Side-chain requirements of a minibinder against TsaB

The target was TsaB, the dimerization subunit of the tRNA (adenosine(37)-N6)-threonylcarbamoyltransferase complex, and the binder was a 66-residue, three-helix miniprotein. All structures and all effects on binding described here came from computational prediction, and none was measured in a laboratory.

Target sequence: MHAILALETSVAQASVVLWLDGGIHFEQTFTTDRSHNSMIFDPLEEALGILGKKRLDLVVAGTGPGSYSGTRVGIAAGQGLAIAHKCPAVGIGSLGATPEARAEGPSIAIGDARRGLYYLSTIQNSGEASEPELMDAAAFQQRLTEAADHRLFTLDDPDKLGLDENLRARVIRSRPEARWLLDLWLHLPADRQQALHTTPLAPAYLRPPFTSKAKPGHPLLR

Starting binder sequence: SKTEEEQLDELLELLKSGKDLSVEEFIERLEKYLEKKKEKSDDDDDDVIEVLEVLIRLLKYVKKNK

Computed backbone of the complex, before any changes:
């Protein structure tokens, strides 16, 4: 008997799912932006109403990349609910919570890491996205050319990734969703689930270019 | 004062510290933090205040329905 709340807020079209006893009992998308963070309350209150007096056994939150404030609002809400229900809260990278990452076949998530850099993240056998690898435009195009057998997807506008026409034609625009976050969690190997339970829920971030005085943890995309 | 980004990160650190508290103690800590933020804030568009109010309302809802 399991009650799981999944919450994905790393993009403006956010979503929440309540899963009970082997099925989705509530699913809602809602729009969030930097001026309307309270939009998350009504979907969460409705999900909690359906849950009733039952306790959540787990909260799963998307950790980005994506909107800086949106991701953090969702993590804060998820952590607060986990505290109130005295249950774990785990974070899963939002790139794995996409239809493209969940589909069969190898895939790579790509995006703009700003400051002339791009990121590449391979979807691993577990279904999780690897830690994003930063590179310049030339290396980016070469890596994607070499990965001809991979499906390419992005959370960004594909026209703004600086790709030549042949590569651009391969790129699918996607977004993460709480239903895919839940699906990823439910299909993770037990050792990956255990590892996530021991990792504090926190937003994911891209590492800045190295210097001893760099501001570690500045999120390029979150 | 601090940027919105710095305040949101500060809130996330506060939430990490609350995992060992009762729900009642955690709500009280959040309410004190909210009161402090409102004393320094000059408008209703402060994202951190809005998030805190939502979070406190959610926690009270969960407590009421135990």
């Amino acid at each position: 008997m399991h009650a799981i709340l999944a919450l994905e807020t790393s993009v403006a079209q956010a979503s929440v799912v309540l899963w009970l006893d082997g099925g989705i009992h509530f699913e809602q998308t809602f729009t969030t932006d930097r001026s309307h963070n309270s939009m998350i309350f009504d979907p969460l209150e409705e999900a909690l109403g359906i849950l009733g007096k039952k306790r959540l056994d787990l909260v799963v939150a998307g950790t980005g990349p994506g909107s800086y404030s949106g991701t953090r609002v969702g993590i804060a809400a998820g952590q607060g609910l986990a505290i109130a229900h005295k249950c774990p809260a785990v974070g899963i990278g939002s790139l794995g919570a996409t239809p493209e990452a969940r589909a069969e076949g190898p895939s790579i998530a790509i995006g703009d890491a700003r400051r002339g850099l791009y990121y590449l993240s391979t979807i691993q056998n577990s279904g999780e996205a690897s830690e994003p690898e930063l590179m310049d435009a030339a290396a980016f195009q070469q890596r994607l050319t070499e990965a001809a057998d991979h499906r390419l997807f992005t959370l960004d506008d594909p026209d703004k990734l600086g790709l030549d026409e042949n590569l651009r034609a391969r790129v699918i625009r996607s977004r993460p969703e709480a239903r895919w976050l839940l699906d990823l969690w439910l299909h993770l190997p037990a050792d990956r689930q255990q590892a996530l339970h021991t990792t504090p829920l926190a937003p994911a971030y891209l590492r800045p270019p190295f210097t001893s005085k760099a501001k570690p943890g500045h999120p390029l995309l979150r | 004062s601090k940027t919105e980004e710095e305040q949101l990160d500060e809130l996330l650190e506060l939430l990490k510290s609350g995992k060992d508290l009762s729900v009642e103690e955690f709500i009280e800590r959040l309410e004190k933090y909210l009161e402090k933020k409102k004393e320094k804030s000059d408008d209703d568009d402060d994202d951190v205040i809005e998030v805190l109010e939502v979070l406190i309302r959610l926690l009270k809802y969960v407590k009421k329905n135990k």

The site was largely helical. The binder's first helix lay along the target stretch from Y68 to Q79, its second met target I83 and A84, and its third ran from target N37 past F41 to L48 and H85. Each round tested one mutation against the parent, meaning the best design up to that point.

1. With V23L in its second helix, the binder was predicted to bind more strongly. Both valine and leucine rested on target A84, while binder F26 gained a contact with target G80. The longer side chain may have filled this nonpolar edge more snugly. V23L was carried forward.

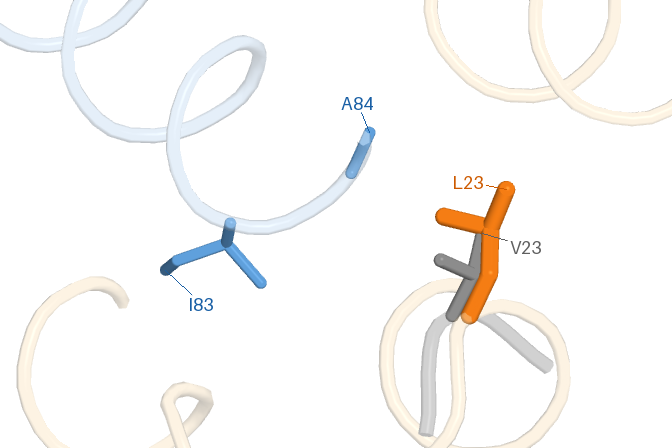
V23L beside target I83 and A84, with the old side chain in gray, the new one in orange and target residues in blue. Only one of the repeated predictions is pictured each time, with dashes for its possible hydrogen bonds; a bond that most other predictions lack is treated as absent in the text.

2. The bottom line on K66E, at the binder's C-terminus, was essentially unchanged predicted binding. Lysine had only grazed target K53 and H85, and glutamate found no lasting partner. Such loose contact probably explained why reversing the charge mattered so little. The parent was kept.

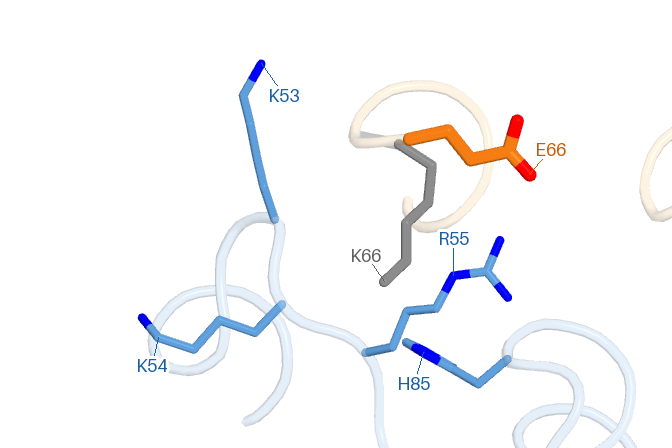
K66E with target K53, K54, R55 and H85.

3. With L55W, in the third helix, predicted binding went down sharply. Leucine had lightly touched target A76, A77 and G80, whereas tryptophan pressed against all three and F41. Elsewhere, binder F26 lost target G80 and binder E5 lost a backbone hydrogen bond to target Y68. The large ring probably crowded the interface, and it was discarded.

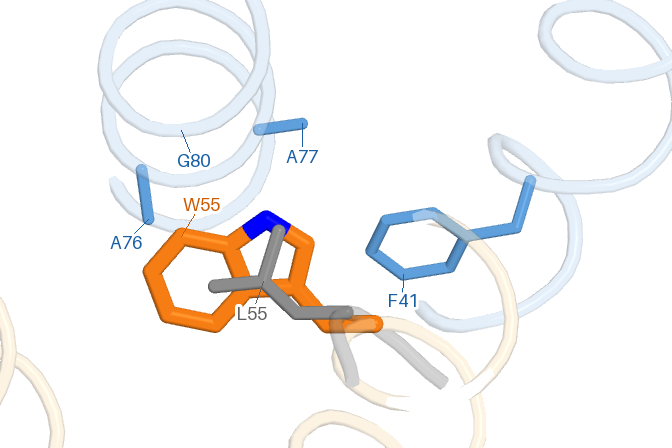
L55W with target F41, A76, A77 and G80.

4. The D9E variant, modelled with the target, appeared to be a weaker binder. In the first helix, aspartate had formed both a salt bridge with target R72 and a hydrogen bond to target Y68. Glutamate kept only the salt bridge, suggesting that its extra methylene placed the carboxylate poorly for serving both partners. D9 stayed.

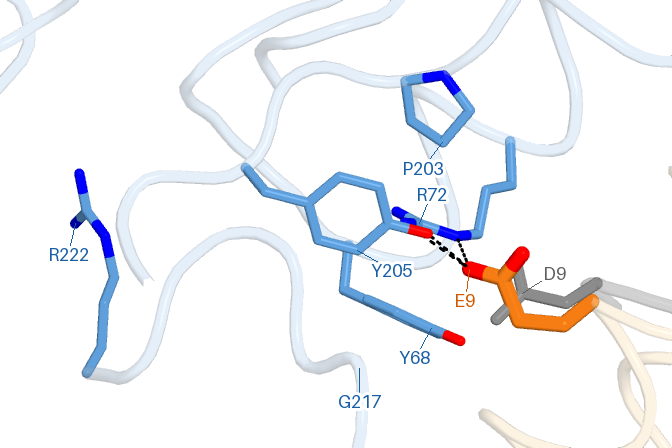
D9E with target Y68, R72 and nearby residues.

5. K19I merited a look because it improved predicted binding. In the loop after the first helix, lysine had scarcely reached target Q79 and I83, whereas isoleucine settled against both. A branched hydrocarbon plausibly covered this patch better than a flexible, charged chain, although distant contacts also shifted. K19I joined V23L in the parent.

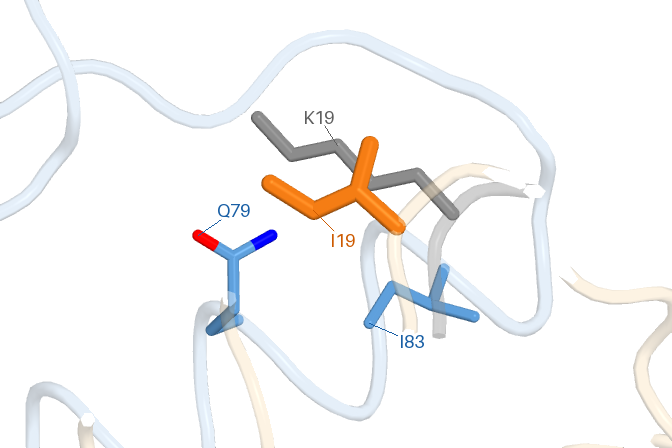
K19I with target Q79 and I83.

6. Given L55F, the binder was expected to bind less strongly. The parent's leucine now rested on target F41, and phenylalanine added A76, A77 and G80, but the salt bridge from binder R57 to target D42 disappeared. As with tryptophan, the extra contacts seemed to reflect crowding more than fit. Leucine was retained.

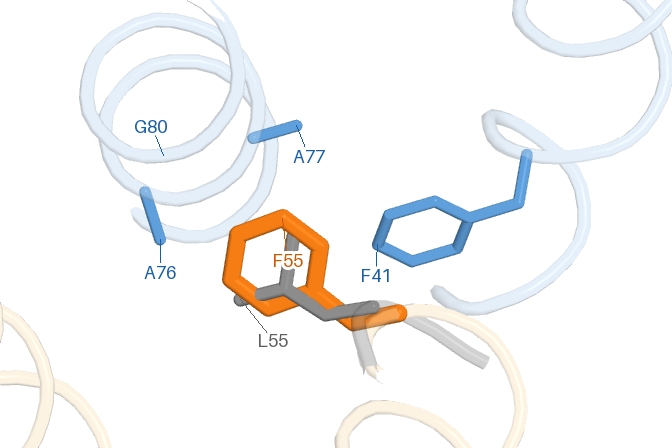
L55F with target F41, A76, A77 and G80.

7. For E50T, in the third helix, the net result was little change in predicted binding. Glutamate had lain against target S38 and hydrogen-bonded to it, while threonine only brushed it. That bond may have been worth little, or a new one from binder D47 to target N37 may have compensated. The parent stood.

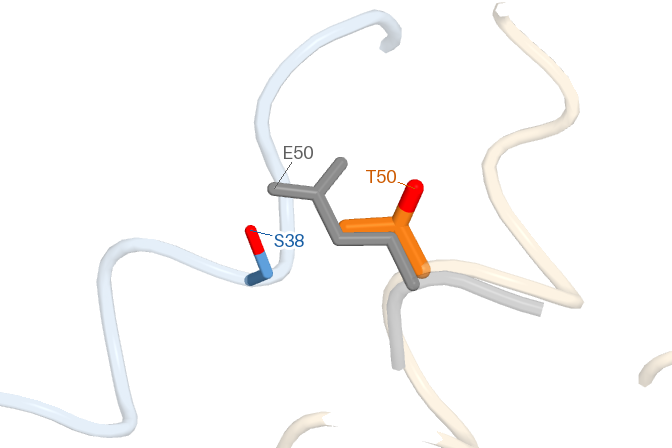
E50T with target S38.

8. With F26L, in the second helix, computed binding went up. Phenylalanine had contacted target G80 and I83, and leucine kept only I83. Binder I19 also lost I83, and binder V62 lost target L48, so the contacts did not explain the gain. A smaller nonpolar side chain may simply have fitted more easily. F26L entered the parent.

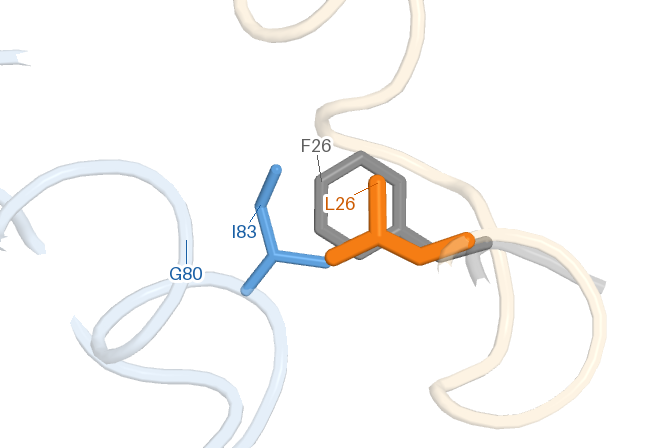
F26L with target G80 and I83.

9. The L11R variant emerged from modelling as a far weaker binder. In the first helix, leucine had rested on target A76. With arginine, no reliable arrangement of the complex was found, so new contacts could not be assigned. A long, charged side chain was probably ill suited to that small nonpolar surface, and L11 was kept.

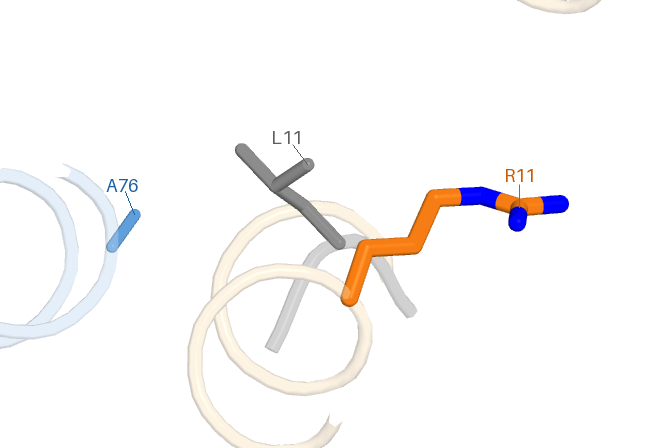
L11R near target A76, with the variant superimposed on the parent's pose.

10. N65Q was notable for leaving predicted binding about where it was. At the end of the third helix, asparagine had just touched target K53, while the longer glutamine hydrogen-bonded to the backbone of target L48 and G52. Such peripheral bonds may merely replace bonds to water. The mutation was not adopted.

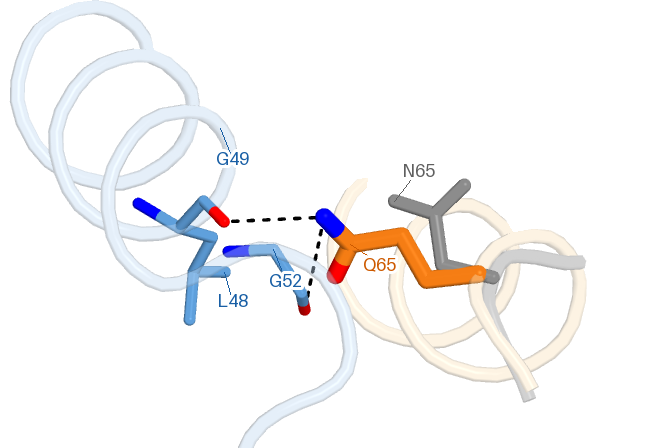
N65Q with target L48, G49 and G52.

11. Carrying K66S, the binder was predicted to bind about as strongly as before. In this parent, lysine hydrogen-bonded to the backbone of target A84, whereas serine made no persistent contact. The terminal bond therefore appeared dispensable, and the parent was unchanged.

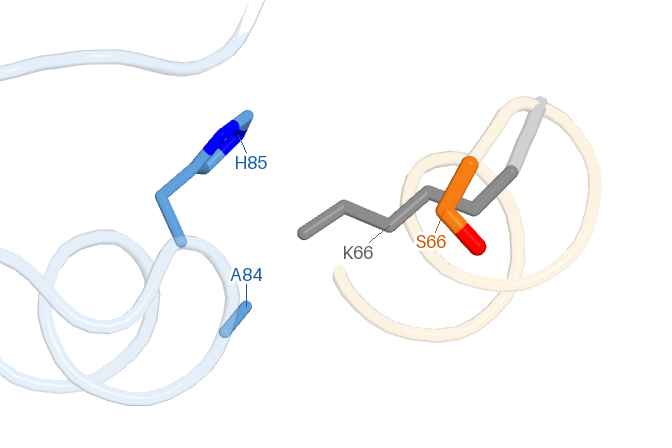
K66S with target A84 and H85.

12. The verdict on E5D, early in the first helix, was no real effect on predicted binding. Both acids lay against target Y68, so shortening the side chain apparently cost nothing important. This contrasted with binder position 9, where length had mattered. E5 remained.

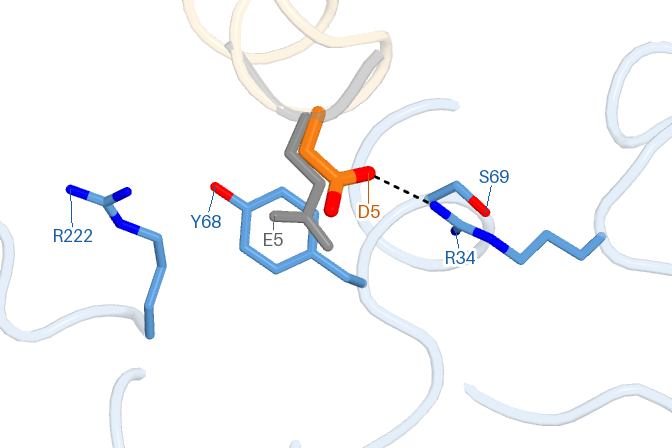
E5D with target R34, Y68, S69 and R222.

13. Under L26H, modelled binding fell. Histidine still contacted target I83, but binder V51 and L55 both lost target F41, and binder D9 no longer lay against target Y68. A polar ring was probably a poorer partner for I83 than leucine and may have unsettled the neighbouring packing. L26 was kept.

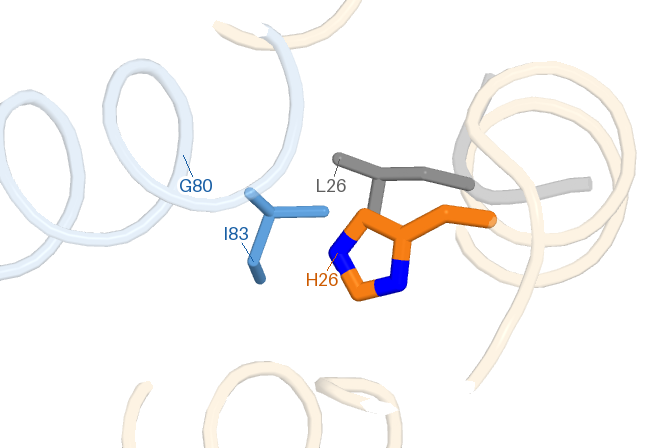
L26H with target G80 and I83.

14. In the modelled complex, the L12E variant looked a much weaker binder. From the first helix, leucine had nestled among target R72, I75, A76 and P203, and glutamate retained only P203. Binder L15 also lost target Q79. Despite the nearby arginine, this pocket appeared to call for hydrocarbon, where a carboxylate would be costly to bury. The mutation was dropped.

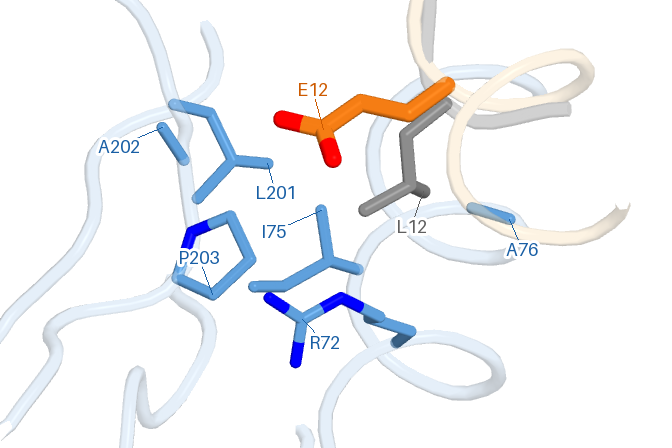
L12E with target R72, I75, A76 and P203.

15. K66M was of interest because it did not appreciably move predicted binding. Methionine exchanged lysine's hydrogen bond to the backbone of target A84 for packing against target R55 and H85. With acidic, small polar and nonpolar replacements all tolerated, this terminus seemed to contribute little. The parent was retained.

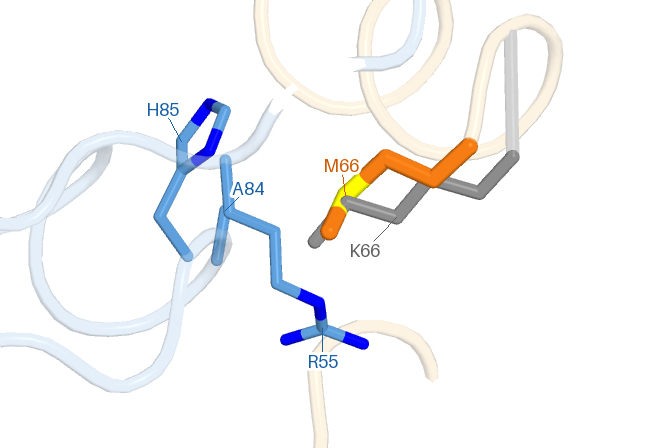
K66M with target R55, A84 and H85.

16. With Y61S in its third helix, the binder was expected to bind roughly as well as the parent. Tyrosine had lain across target E45 and L48, whereas serine only skimmed L48. The ring's contacts apparently added little, perhaps because binder L58 also covered both residues in the parent. Y61 stayed.

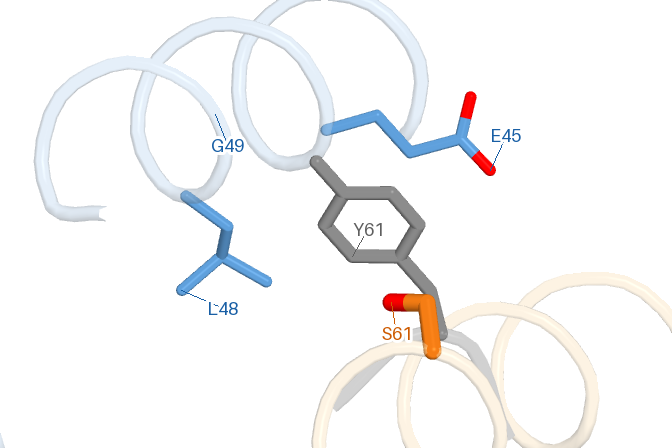
Y61S with target E45, L48 and G49.

The best design overall combined V23L, K19I and F26L. It was predicted to bind far more strongly than the starting binder, and its interface was modelled with confidence.

Final binder sequence: SKTEEEQLDELLELLKSGIDLSLEELIERLEKYLEKKKEKSDDDDDDVIEVLEVLIRLLKYVKKNK

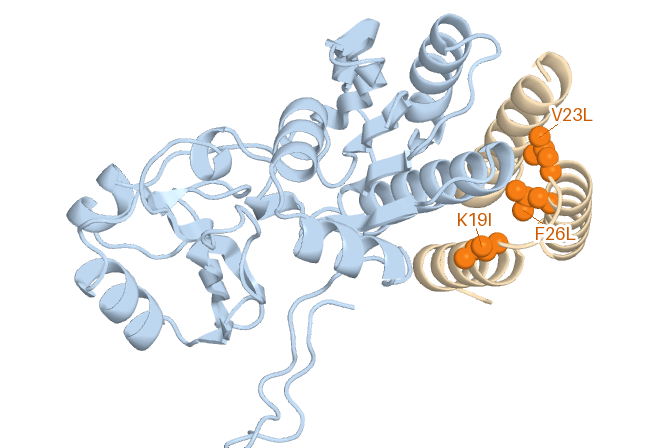
The final complex, with the target in pale blue, the binder in pale orange and the side chains that differ from the start as orange spheres.

Taken together, the predictions favored a binder that covered the target's helical face with medium-sized aliphatic side chains. Leucine was preferred at binder position 12, in the pocket formed by target R72, I75, A76 and P203, and at position 11, over target A76. The target patch of Q79, I83 and A84, where all three predicted gains arose, favored isoleucine at binder position 19 and leucine at 23 and 26. Binder position 55 was best left as leucine beside target F41, and position 9 as aspartate, which reached both target Y68 and R72. Binder L8, L15, V51, V54, L58, L59 and V62 also lined the interface, but their preferences went untested.

The predictions argued against arginine at binder position 11, glutamate at 9 or 12, and aromatic rings at 26 or 55. Binder positions 5, 50, 61, 65 and 66 tolerated the replacements tried, even when a contact was gained or lost. On this target, the size and polarity of the central side chains appeared to matter more than the sheer number of contacts.